Side-chain preferences of a minibinder against a gls24 homolog

The starting design is a 63-residue minibinder that lays two helices across a largely helical face of its target, the stress response regulator gls24 homolog from Lactobacillaceae. All structures and binding outcomes described here are computed predictions, not measurements.

Target sequence: MAEAMTKKELVFDNDVLEKIAGKTAQEVDGVLELKGGLFDNISNQMGVNKPEQGVSADIDEDKKTVELELDGTLEYGKDANDIFDKITRKITAAVRSMTGYTVTSIKLHVKDLLTAEEWRDQTKTDKKK

Starting binder sequence: SYRLAALEREADRTFREFYVASDAVVDSDDPDDEALNRDLYVKSQRFLRALLAVMREERRLAQ

The two are predicted to dock like this:
Amino acid sequence: MAEAMTKKELVFDNDVLEKIAGKTAQEVDGVLELKGGLFDNISNQMGVNKPEQGVSADIDEDKKTVELELDGTLEYGKDANDIFDKITRKITAAVRSMTGYTVTSIKLHVKDLLTAEEWRDQTKTDKKK
Amino acid sequence: SYRLAALEREADRTFREFYVASDAVVDSDDPDDEALNRDLYVKSQRFLRALLAVMREERRLAQ
């Protein structure tokens, strides 16, 4: 028996949400690196999407909500609260507009604070293209 | 791979367009401006499609 009305919904996997959040955060001024980098998959191009891409998403499909944890290195000398506020606004907007899901929690684990010079010295240009 | 790099460039291009549209909505005097919100939605969907293409190619290369 067919339902009285066909139930339709778009469902997005955790890794899609993680990629959206990761790309969005990486582009905010003051974010030097997310762990694992969204488009910089140096450790294993042949592997599946890395679980340590610097973003973890926990989706509640019933509510269409998501909780996010990010790991990142921020630029020393910039206001980390301003960076995080912008990350939060941009990720929330991106997830809403792209998937319709609501972000209910964002946690940013600041792994390090480096000047742009220190960051360049650590990573060399071939990893930053 | 050349294919993955091309897909990544398209994702970067569409993301920049989305980012600009997002700022235009934030900067607007009318947050319910239909044209601005329609533009934001269109750009968001283009980026999502480009991102999914990158992810598909990454998965293919991982085999």

On the binder's first helix, F15 lies against target K23, T24 and E27, F18 covers target A94 and M98, and Y19, S22 and D23 gather around target K90. On the second helix, S44 and Q45 hydrogen bond to the target backbone around S97, while F47, L48, L51, L52 and M55 form a nonpolar strip over a target surface that includes F12, V16, K19, I20 and M98. Binder D12, E58 and R59 add salt bridges to target K23, K19 and D15, respectively.

The first trial mutates S to I at position 44, in the second helix, and is predicted to be neutral. Isoleucine cannot make the serine's hydrogen bond to the backbone of target S97, and rests against target A94 and M98. The binder shifts, gaining contacts with target F39, E27 and R89 but losing others, including the salt bridge from its D12 to target K23. These changes may offset one another, and serine stays.

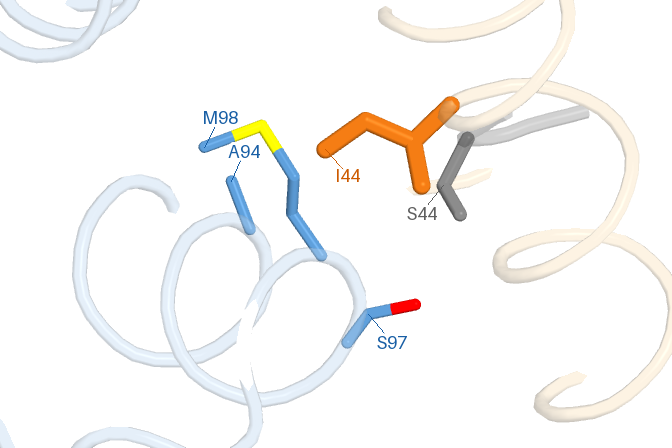
S to I at position 44 beside target A94, S97 and M98, with the old side chain in gray, the new one in orange and target residues in blue. Only one of the repeated predictions is pictured each time, with dashes for its possible hydrogen bonds; the text goes by what most predictions agree on, which may be fewer bonds.

Mutating S to M at position 44 is predicted to be strongly deleterious. Serine sits closely against target S97 and M98, whereas the methionine variant cannot be placed reliably on the target. A long side chain may not fit where the more compact isoleucine is tolerated, although there are no dependable new contacts to confirm this.

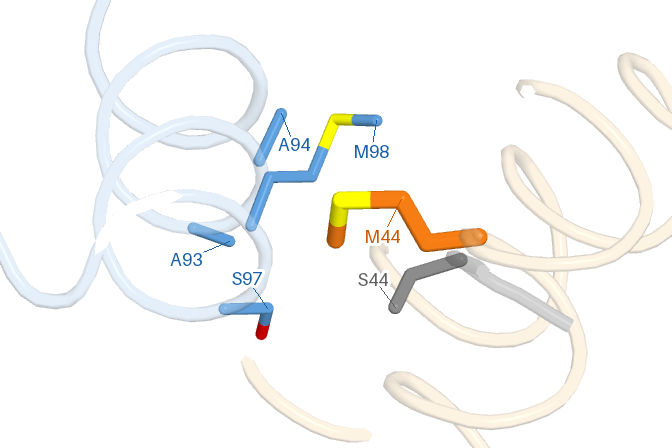
S to M at position 44, with target A93, A94, S97 and M98.

In the first helix, F to V at position 18 is predicted to be deleterious. The phenylalanine ring covers target A94 and M98, and with valine the binding arrangement becomes uncertain. Valine plausibly falls short of this patch, and its branched side chain is also less suited to a helix.

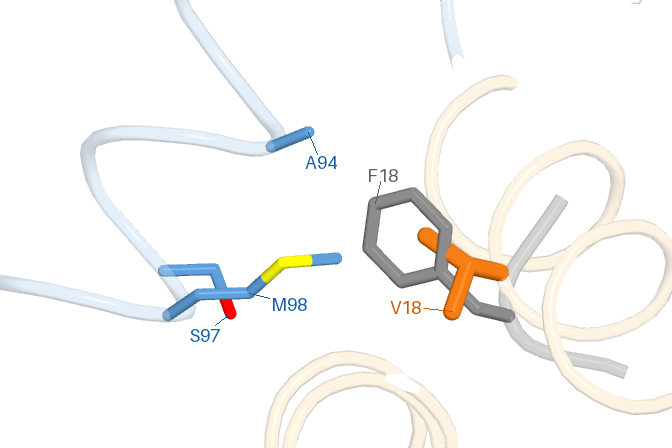
F to V at position 18, with target A94, S97 and M98.

The next trial, Y to F at position 41 in the second helix, is predicted to be neutral. Either ring only grazes target S97, which suggests that the hydroxyl contributes little to the interface. Tyrosine is retained.

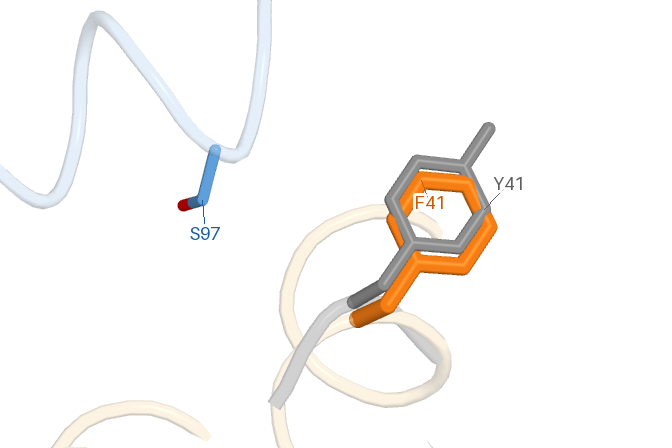
Y to F at position 41, beside target S97.

The mutation of D to T at position 23, in the first helix, is predicted to be deleterious. Aspartate forms a salt bridge with target K90, while the uncharged threonine hardly reaches that lysine. Loss of the charge pair is the likely cost.

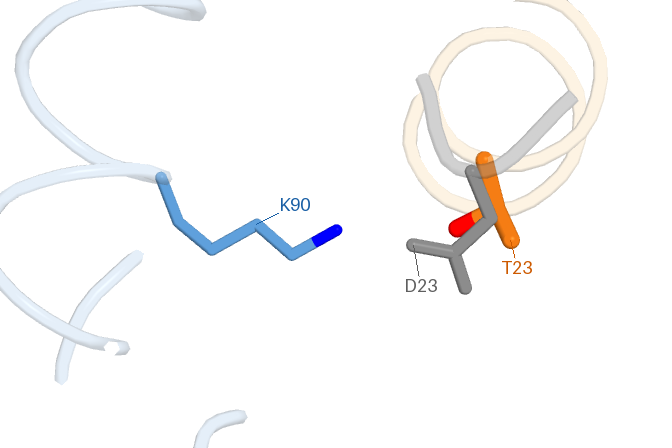
D to T at position 23, beside target K90.

In the loop between the helices, D to E at position 29 is predicted to be neutral and is not kept. Neither residue makes lasting contact with the target, so lengthening the side chain at constant charge presumably leaves the interface undisturbed.

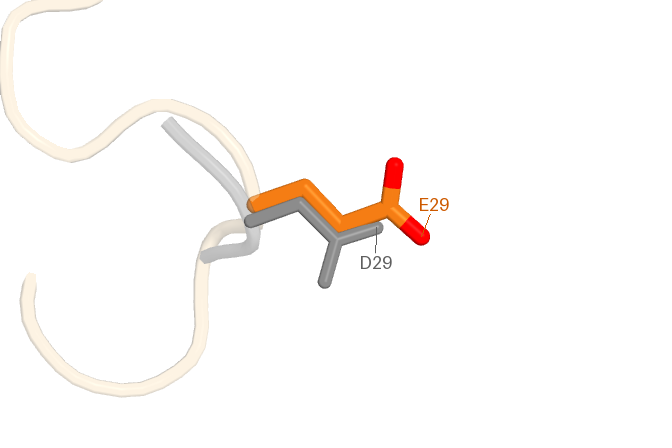
D to E at position 29, with no target residue near enough to draw.

The mutation of L to E at position 61, near the end of the second helix, is also predicted to be neutral. Exchanging a hydrocarbon for an acid is a large chemical change, but neither side chain engages the target consistently.

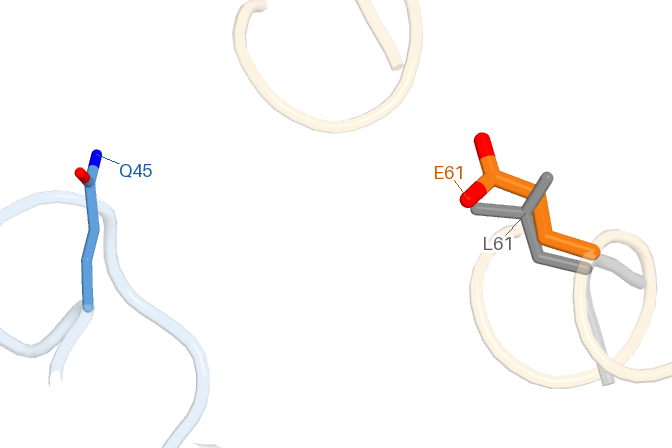
L to E at position 61, with the target's Q45.

Back in the first helix, F to W at position 15 is predicted to be deleterious. Tryptophan keeps the phenylalanine's contacts with target K23, T24 and E27 and extends to target M98, so the contacts alone do not account for the result. The larger ring may sit awkwardly in a space that phenylalanine already fills. The starting sequence remains the best design so far.

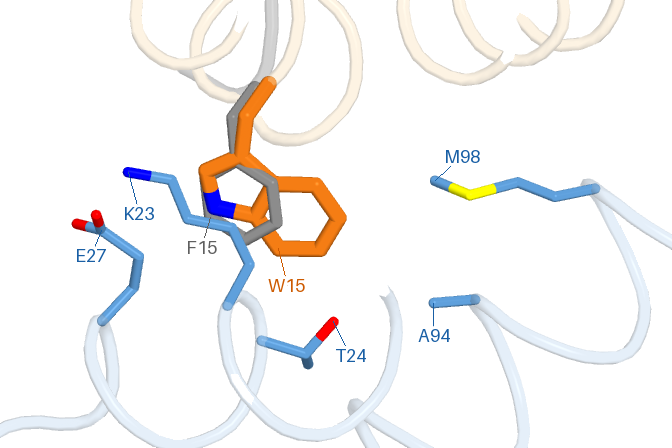
F to W at position 15, with target K23, T24, E27, A94 and M98.

Mutating S to G at position 44 is predicted to be beneficial. Glycine gives up the hydrogen bond to target S97 and only brushes target M98, and binder L51 loses its contact with target I20. The contacts therefore do not explain the gain. One inference, consistent with isoleucine shifting the binder and methionine faring badly, is that space here is tight and removing the side chain eases the fit. G44 is carried forward in the best design so far.

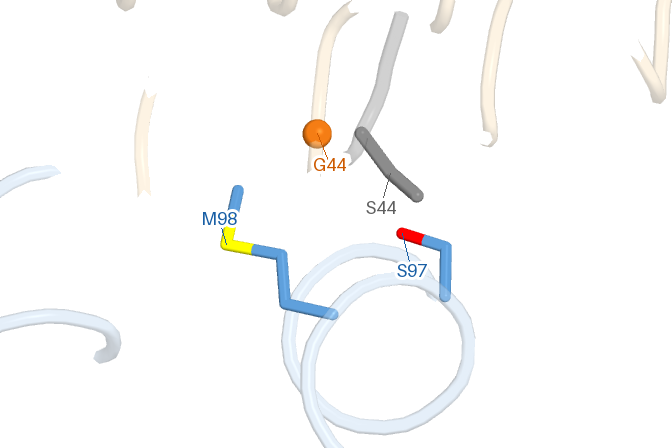
S to G at position 44, with target S97 and M98.

Tried on the design containing G44, D to T at position 23 is again predicted to be deleterious. As before, the salt bridge to target K90 gives way to a marginal contact. The same outcome in two backgrounds strengthens the inference that a negative charge is useful beside this lysine, and aspartate stays.

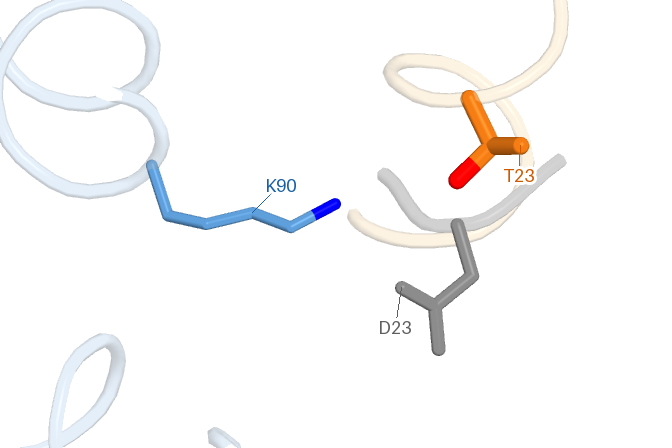
D to T at position 23, next to target K90.

In the nonpolar strip of the second helix, F to W at position 47 is predicted to be beneficial. Phenylalanine lies against target K23 and M98, and tryptophan keeps both while also reaching target I20. Elsewhere, binder V26 settles against target K86 and K90 and makes a backbone hydrogen bond to target R89, while the salt bridges from binder D12 to target K23 and from binder E58 to target K19 disappear. Broader nonpolar coverage by the indole ring, together with the new contacts of the first helix, seems to outweigh those charge pairs. W47 joins G44 in the best design so far.

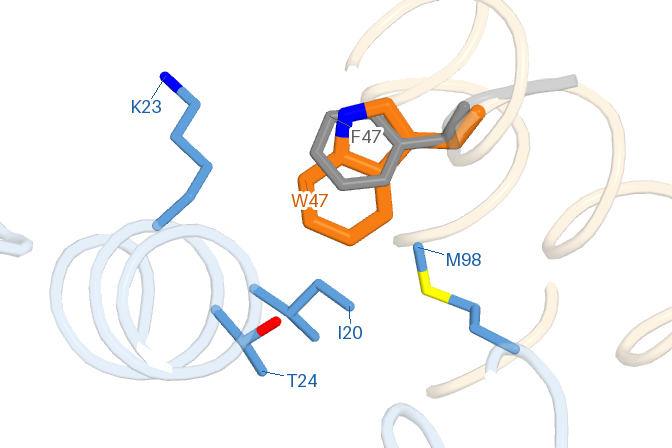
F to W at position 47, with target I20, K23, T24 and M98.

The next trial mutates F to R at position 15 and is predicted to be strongly deleterious. In this background the phenylalanine rests on target K23 and E27. Arginine stays against the lysine and forms a salt bridge with the glutamate, but its neighbors rearrange. Binder F18 trades target M98 for S97, and binder Y19 loses hydrogen bonds to target E27 and K90 while gaining one to target T24. The new salt bridge apparently cannot repay the loss of the ring and these displaced contacts, and a positive charge beside target K23 may add to the cost.

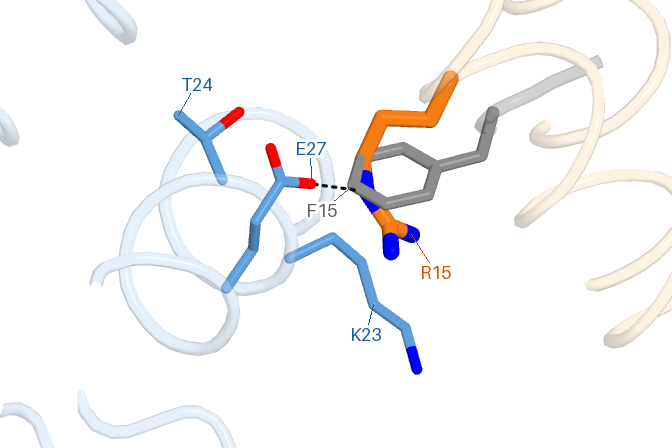
F to R at position 15, with target K23, T24 and E27.

One helical turn along, F to H at position 18 is predicted to be beneficial. Histidine keeps the contact with target A94, gives up target M98 and forms a hydrogen bond to target S97, while binder M55 loses its contact with target D15. Taken with the valine result, this suggests that the site favors a flat ring of sufficient reach, and that a ring nitrogen suits the polar serine at its edge. The best design so far now carries H18, G44 and W47.

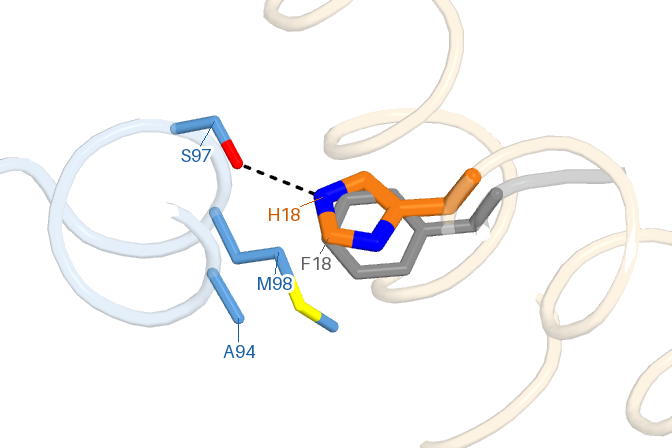
F to H at position 18, with target A94, S97 and M98.

Mutating F to Y at position 15 is predicted to be strongly deleterious. Like phenylalanine, tyrosine lies against target K23 and E27. It adds a hydrogen bond to the backbone of that lysine, and the salt bridge from binder D12 to the same residue returns. Nothing in these contacts accounts for so large a penalty. Since tryptophan, arginine and tyrosine are all longer and more polar than phenylalanine, the site may have little tolerance for extra length or for a polar group drawn out of water.

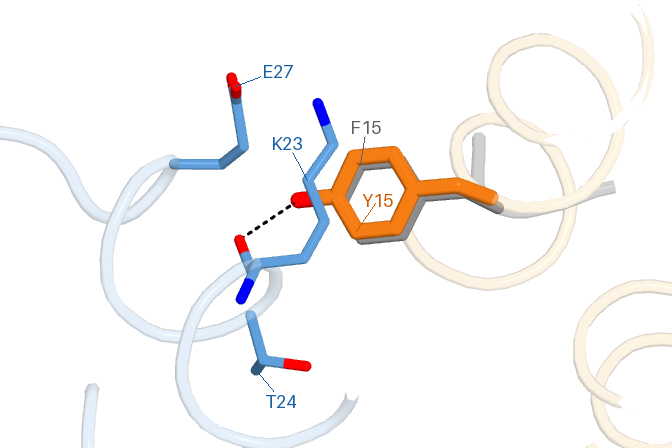
F to Y at position 15, with target K23, T24 and E27.

Near the end of the first helix, V to W at position 26 is predicted to be neutral. Valine touches target R89 and K90, and tryptophan only the arginine. Binder D12, F15 and M55 regain contacts with target K23, T24 and D15, respectively, while binder D23 loses a salt bridge to target K86 and binder L40 leaves target S97. The added bulk seems to redistribute contacts without a net advantage, and valine is retained.

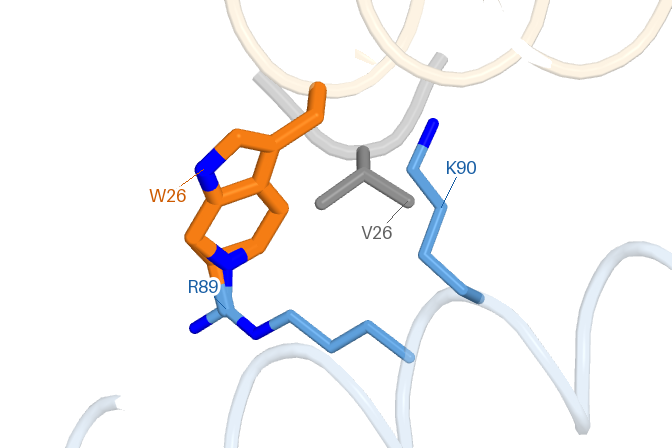
V to W at position 26, with target R89 and K90.

The mutation of L to F at position 48, in the second helix, is predicted to be strongly deleterious. Leucine sits against target F12 and M98, and phenylalanine touches these as well as target V16, I20 and T99. The wider set of neighbors may reflect crowding, with a rigid ring wedged into a space better shaped for leucine, although the contacts themselves do not establish this.

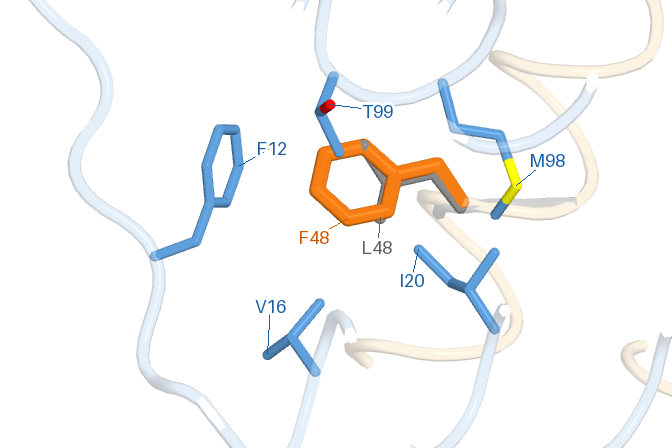
L to F at position 48, with target F12, V16, I20, M98 and T99.

In the first helix, Y to M at position 19 is predicted to be deleterious. Tyrosine lies against target E27 and K90, hydrogen bonding to the backbone of the glutamate and, through its own backbone, to the lysine. Methionine keeps only the packing against target K90, and the adjacent binder H18 loses its hydrogen bond to target S97. The tyrosine probably ties two parts of the target surface to the binder and helps to position the histidine, a role that a flexible side chain without a hydroxyl fills poorly. Tyrosine stays.

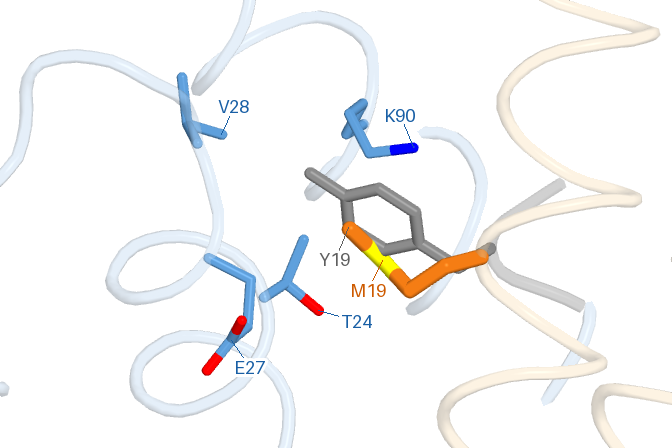
Y to M at position 19, with target T24, E27, V28 and K90.

The best design overall combines F to H at position 18, S to G at position 44 and F to W at position 47. It is predicted to bind far better than the starting design, and its interface is modelled with confidence.

Final binder sequence: SYRLAALEREADRTFREHYVASDAVVDSDDPDDEALNRDLYVKGQRWLRALLAVMREERRLAQ

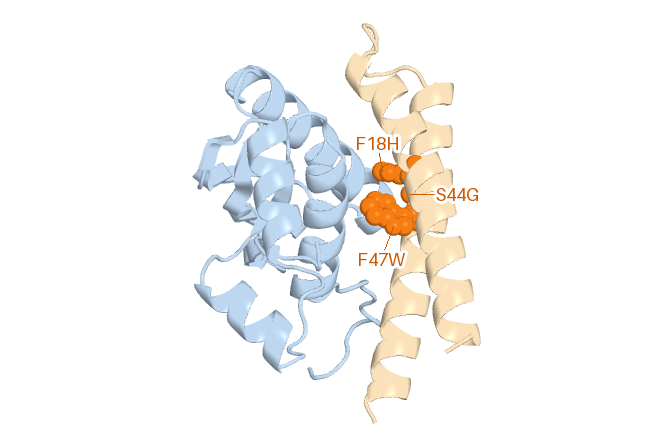
The whole final complex, with the target in pale blue, the binder in pale orange and the side chains that differ from the start as orange spheres.

Against this target, the predictions favor a first helix with a plain phenyl ring at position 15 over target K23 and E27, a histidine at 18 that reaches target A94 and hydrogen bonds to S97, and a tyrosine at 19 spanning target E27 and K90. They also favor an acid at position 23 facing target K86 and K90, with binder S22 and V26 completing the contacts on this basic patch. On the second helix, they favor glycine at 44, a broad aromatic ring at 47 over target I20, K23 and M98, and leucine at 48 against target F12 and M98. Binder L40, Q45, L51, L52 and M55 also take part in the modelled interface, although no alternatives are tested there.

The predictions disfavor longer or more polar replacements at position 15, valine at 18, methionine at 19 or 44, uncharged threonine at 23 and phenylalanine at 48. Positions 26, 29, 41 and 61 each tolerate the one mutation tried. Added bulk, hydrogen bonds and salt bridges do not reliably improve predicted binding here, and appear to help only where the side chain also fits the space available.